Client: The target is acyl carrier protein: MATFDDVKAVVAEQLSIDADAVKMESKIIEDLGADSLDVVELIMALEEKFEVEIPDSDAEKLIKIEDVVNYIDNLKK
The starting nanobody, numbered sequentially along its chain, is: QLQLVESGGGLVQAGGSMRLSCAASRNIRRVDVGWHRQAPGKQRELVAKISRGGIDYADSVKGRFTISRDNTKNTVYLQMNSLKVEDTAVYYCAAEIVFLSDTYWGQGTQVTVSS

Computed backbone of the complex, before any changes:
Amino acid sequence: MATFDDVKAVVAEQLSIDADAVKMESKIIEDLGADSLDVVELIMALEEKFEVEIPDSDAEKLIKIEDVVNYIDNLKK
Amino acid sequence: QLQLVESGGGLVQAGGSMRLSCAASRNIRRVDVGWHRQAPGKQRELVAKISRGGIDYADSVKGRFTISRDNTKNTVYLQMNSLKVEDTAVYYCAAEIVFLSDTYWGQGTQVTVSS
Repeated sequence: MATFDDVKAVVAEQLSIDADAVKMESKIIEDLGADSLDVVELIMALEEKFEVEIPDSDAEKLIKIEDVVNYIDNLKK
Repeated sequence: QLQLVESGGGLVQAGGSMRLSCAASRNIRRVDVGWHRQAPGKQRELVAKISRGGIDYADSVKGRFTISRDNTKNTVYLQMNSLKVEDTAVYYCAAEIVFLSDTYWGQGTQVTVSS
């Protein structure tokens, strides 16, 4: 399933970075250079792409790309 | 980073109305936005706040002030009706990203209510 590919595309677009730079182990702030507003906007873009609602209590736990991928995959089960 | 620019302040007669605007440089849909005010010699106080969970007003302004948000313009408004001399203050827009513990402040706009 292409959850990582979809997440990678959203992240690359939102942060204006090369999609190939986005790895499962990448930390959104420390490794990919997002600031607080970038994180907020990324969360909103993910909600739109995957048609989900991400509460702040869940959003604060999304540190790495793999956290996002796992979160979305668990919602699909 | 987020920039907040307040506008709409000025001089108004008691009983009058005024609308303040807070224009944000980025999307504020998921952000708590509030108006605070600071009168001379007083501490800054929350006036009104709009969040995803609803709207809160200070008791002193309930029924007279209305906060609203236009997400298409990234702008929050404070409609102030039935103004009193004690409403005189510098009004500040504040944006809070609670789950990241960040707060951003505007420069403030003066509101002066004359009798």

Consultant: All structures and effects here are computed predictions, with nothing measured by experiment.

Client: What does D102I do in the binder's CDR3?

Consultant: Predicted affinity is about unchanged, so the starting design stays. Asp102 hydrogen-bonds to target Ser36, whereas isoleucine only grazes it, which suggests that this bond adds little.

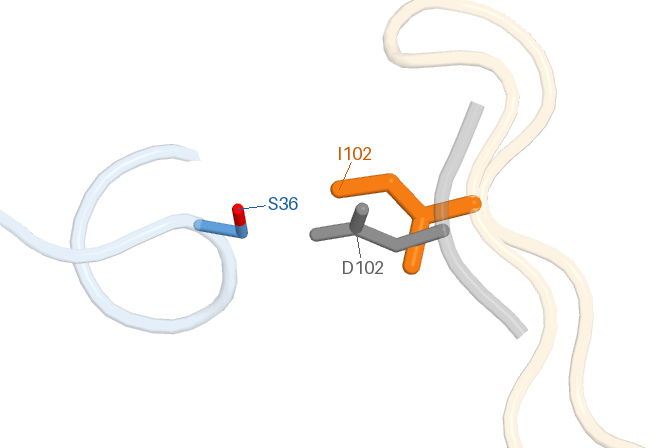
D102I beside target Ser36, with the old side chain gray, the new one orange and the target blue. Each close-up shows one of several predicted models, with close polar atoms joined by dashes; only those that persist from model to model count as bonds in the text.

Client: How about R26V+D102Y?

Consultant: This candidate scores below the starting design. In CDR1, Arg26 lies against target Leu37 and forms salt bridges with Asp38 and Glu41, which valine cannot do. Neither new side chain is placed reliably, and their effects cannot be separated.

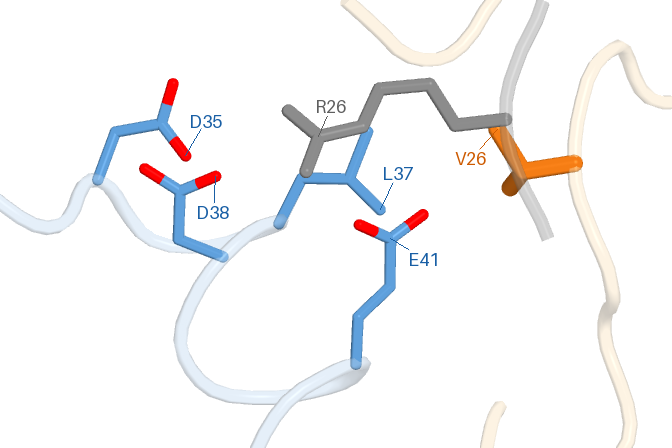
R26V with target Leu37, Asp38 and Glu41.

Client: And F99R+Y104N, both in CDR3?

Consultant: Predicted binding is weaker. Phe99 rests against target Val39, Val40, Asp56, Ala59 and Glu60, while Tyr104 covers target Leu37. Polar replacements may give up that aromatic packing, though their positions are uncertain.

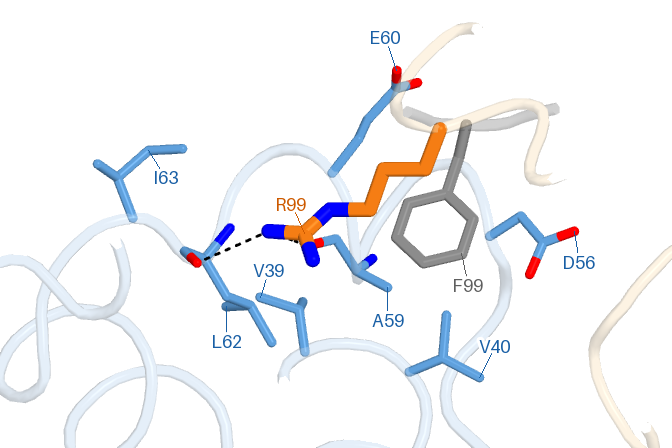
F99R among target Val39, Val40, Asp56, Ala59 and Glu60.

Client: What happens with F99R alone?

Consultant: Predicted affinity falls, so this substitution is harmful by itself. Arginine has no dependable modelled position. Despite the acids nearby, it probably suits the target's valines and alanine less well than a phenyl ring does.

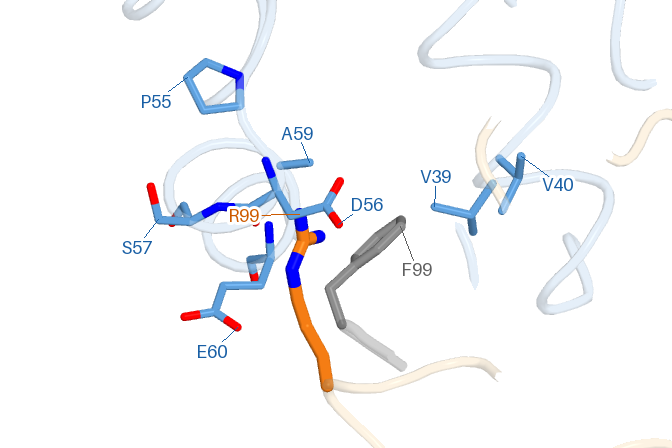
F99R laid onto the earlier design's pose, near target Val39, Val40, Asp56 and Glu60.

Client: What about L100F, next door?

Consultant: It scores level with the starting design and is not kept. Phenylalanine retains leucine's contacts with target Ser36 and Val39 and also reaches Ile29. However, binder Ile97 loses touch with target Val40, which may cancel the gain.

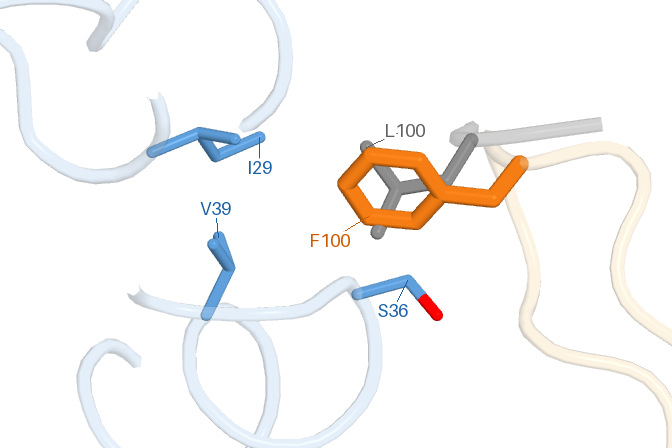
L100F with target Ile29, Ser36 and Val39.

Client: How does R30L fare in CDR1?

Consultant: Predicted binding weakens. Arg30 lies along target Val40, Ile43 and Met44, forms salt bridges with Glu47 and Asp56, and hydrogen-bonds to the Ile54 backbone. Leucine cannot make those polar links, and its placement is too uncertain to show any compensation.

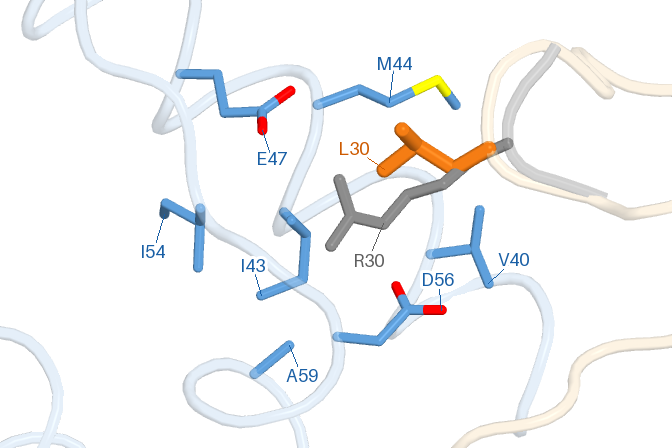
R30L with target Val40, Ile43, Met44, Glu47 and Asp56.

Client: And R30I?

Consultant: Predicted affinity rises, making this the best design so far. Ile30 gives up arginine's polar links but keeps the packing on target Val40, Ile43 and Met44. Other binder residues step in: Arg29 pairs with target Glu47, Arg52 bonds to the target's Ile54 backbone, and Val31 meets target Val40. Given leucine's result, shape seems to matter, with the beta-branched side chain perhaps fitting this helix better.

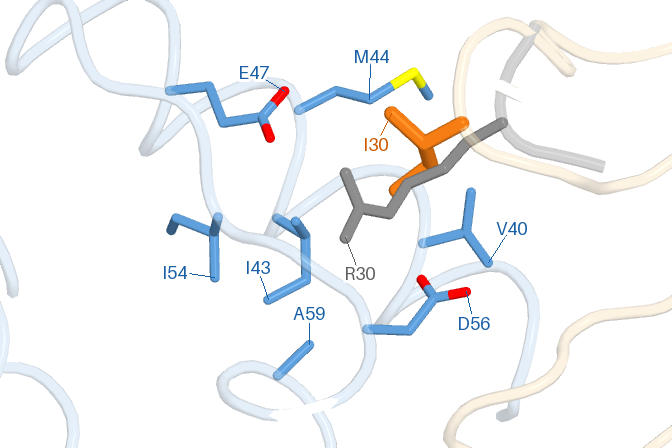
R30I with target Val40, Ile43, Met44, Glu47 and Ile54.

Client: With Ile30 in place, what does R29W+R52F do?

Consultant: It scores far below the best design so far. Arg29 touches target Met44 and pairs with Glu47, while Arg52 in CDR2 engages target Glu47, Glu53 and the Ile54 backbone. Neither aromatic replacement has a trustworthy position. Lost charge pairing is a likely cause, but neither substitution can be singled out.

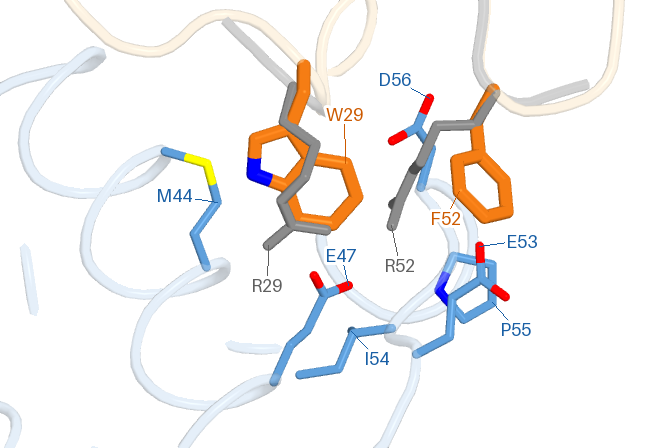
R29W+R52F laid onto the earlier design's pose, near target Met44, Glu47 and Glu53.

Client: How does F99E compare?

Consultant: Predicted binding is much weaker. In this background, Phe99 contacts target Val40, Ile43, Asp56, Ala59 and Glu60. Glutamate's position is unresolved, but it would remove the ring and could repel the target's acids.

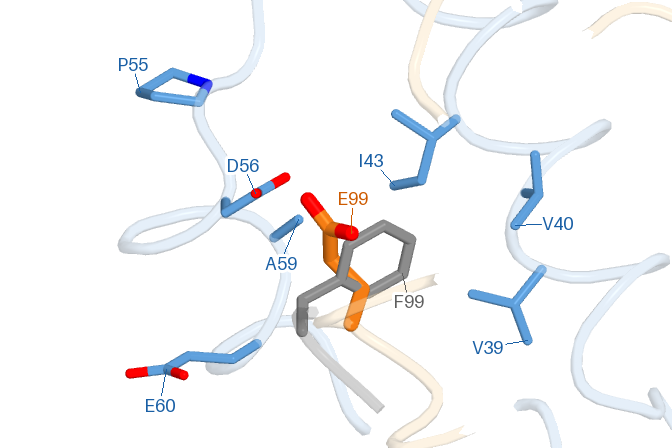
F99E laid onto the earlier design's pose, near target Val40, Ile43, Asp56 and Glu60.

Client: And L100Q?

Consultant: Predicted affinity falls sharply. Leu100 sits against target Ser36 and Val39, while glutamine cannot be placed with confidence. Since phenylalanine is tolerated in the starting design, this position seems to need a nonpolar side chain.

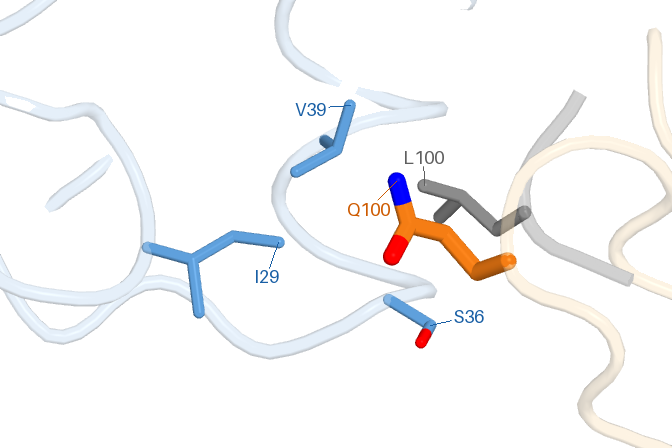
L100Q with target Ile29, Ser36 and Val39.

Client: What comes of V31L in CDR1?

Consultant: This candidate scores far above the best design so far and replaces it. Like valine, Leu31 contacts target Val40. Elsewhere, binder Arg52 gains a salt bridge to target Asp56, and binder Tyr104 settles against target Leu37. The longer side chain may fill the space better and adjust how the nanobody sits.

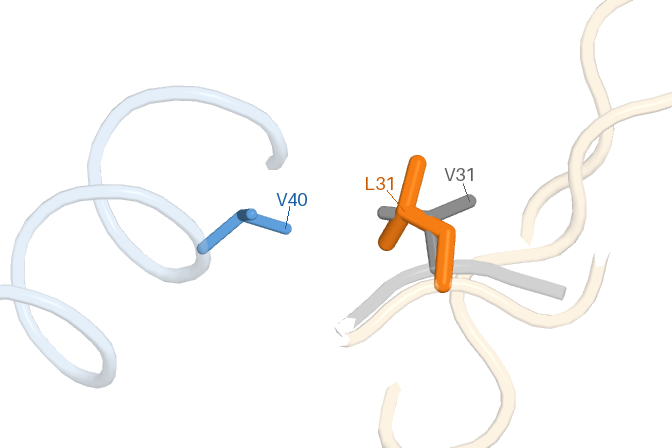
V31L beside target Val40.

Client: On top of R30I+V31L, what does Y104I do?

Consultant: Predicted binding is weaker. Tyr104 leans on target Leu37, whereas isoleucine makes no consistent contact with the target, presumably because it lacks the ring's reach.

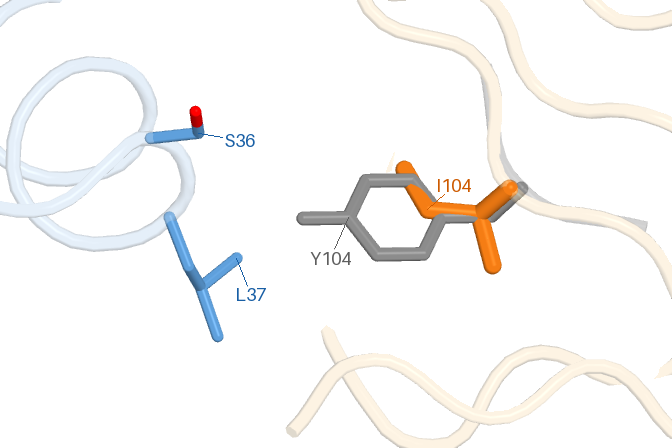
Y104I with target Ser36 and Leu37.

Client: How about R29K?

Consultant: Predicted affinity falls steeply, although the charge is the same. Lysine still touches target Met44 but loses the salt bridge to Glu47, and binder Arg52 loses its bridge to target Asp56. Arginine's longer reach and broad guanidinium group may be what Glu47 requires.

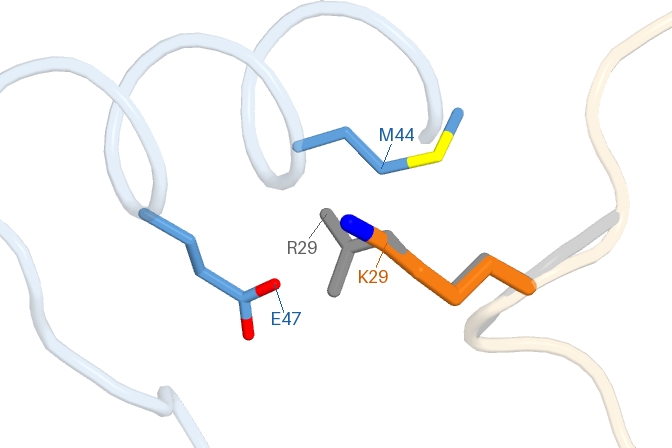
R29K with target Met44 and Glu47.

Client: What about R26N+D102I?

Consultant: Predicted binding is stronger, and both substitutions are carried forward. The contacts do not explain why. Asn26 only brushes target Leu37 and Glu41, giving up arginine's salt bridge to the latter, and Ile102 lacks the hydrogen bond to target Ser36. Binder Arg52 and Leu100 also lose target Asp56 and Val39, respectively. D102I alone is neutral, but in a different background, so the credit stays with the pair.

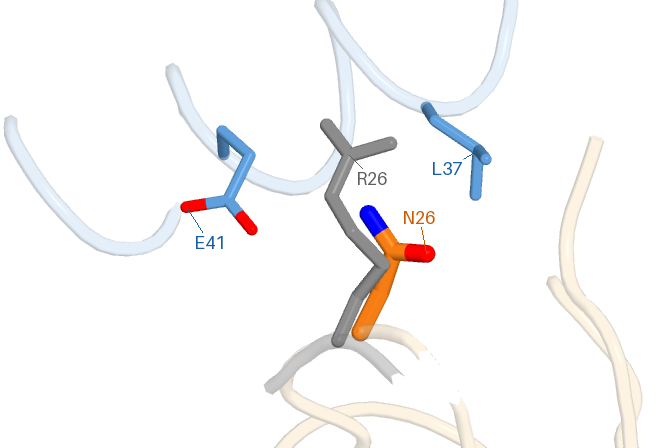
R26N with target Leu37 and Glu41.

Client: And I30R+L100I?

Consultant: It scores far below the best design so far. Arg30 recovers its links to target Glu47, Asp56 and the Ile54 backbone, and binder Asn26 bonds to target Glu41. Binder Arg52 trades target Glu47 for Asp56, binder Asp32 no longer crowds that like charge, and framework Leu2 leaves target Leu37. Ile100 touches target Ser36 just as leucine does. These contacts do not account for the drop. It agrees with the earlier preference for Ile30, though L100I may contribute.

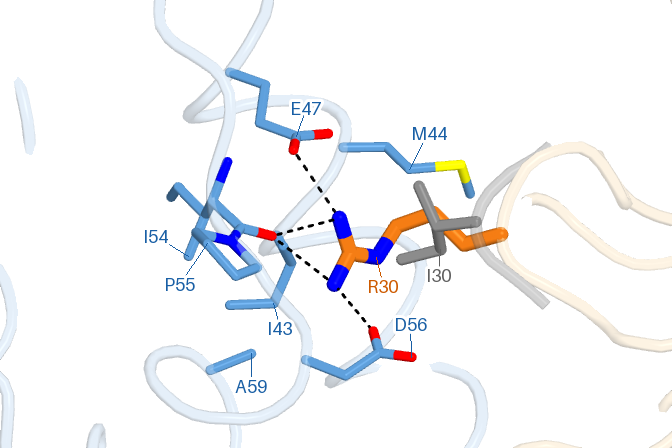
I30R with target Ile43, Met44, Glu47, Ile54 and Asp56.

Client: What does F99Y do?

Consultant: Predicted affinity falls a long way. Tyrosine keeps the contacts with target Val39, Asp56, Ala59 and Glu60 but loses Val40 and Ile43, and a new hydrogen bond from binder Tyr104 to target Ser36 does not compensate. The added hydroxyl probably shifts the ring off the hydrophobic surface.

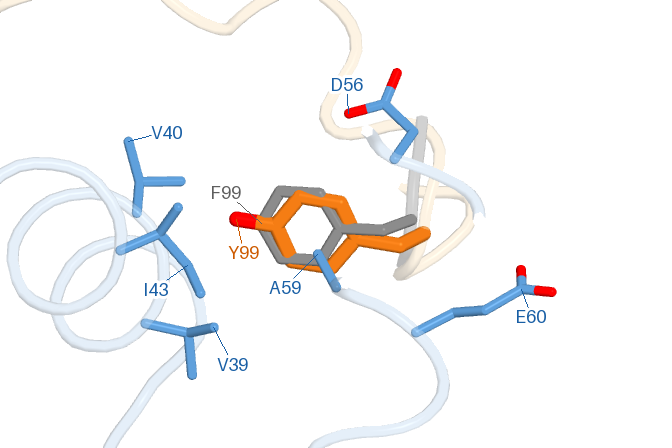
F99Y among target Val39, Val40, Ile43, Asp56, Ala59 and Glu60.

Client: Which design comes out best overall?

Consultant: The one carrying R26N+R30I+V31L+D102I, which scores far above the starting design and has a confidently predicted interface. Its sequence is: QLQLVESGGGLVQAGGSMRLSCAASNNIRILDVGWHRQAPGKQRELVAKISRGGIDYADSVKGRFTISRDNTKNTVYLQMNSLKVEDTAVYYCAAEIVFLSITYWGQGTQVTVSS

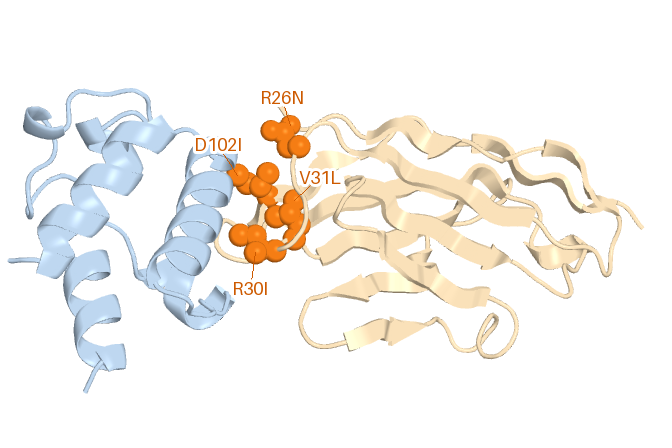
The whole final complex, with the target pale blue, the binder pale orange and the side chains that differ from the start as orange spheres.

Client: So what does this target want from a binder?

Consultant: The predictions favor closely fitted nonpolar side chains along the target's helical stretch from Ser36 to Met44. In CDR1, Ile30 covers target Val40, Ile43 and Met44, with Leu31 also against Val40. In CDR3, Phe99 spans that helix and the target's Asp56, Ala59 and Glu60, while Ile97 and Leu100 lie against target Ser36. Tyrosine is preferred to isoleucine at binder position 104.

Beside this patch, they favor arginines at binder positions 29 and 52, facing the target's acidic Glu47 and Glu53, although position 52 is never varied alone. The polar links of binder Arg26 and Asp102 appear dispensable.

They argue against charge or a hydroxyl at binder position 99, glutamine at 100, lysine at 29, and arginine or leucine at 30. Similar side chains are not interchangeable here, and a good fit appears to matter more than extra salt bridges.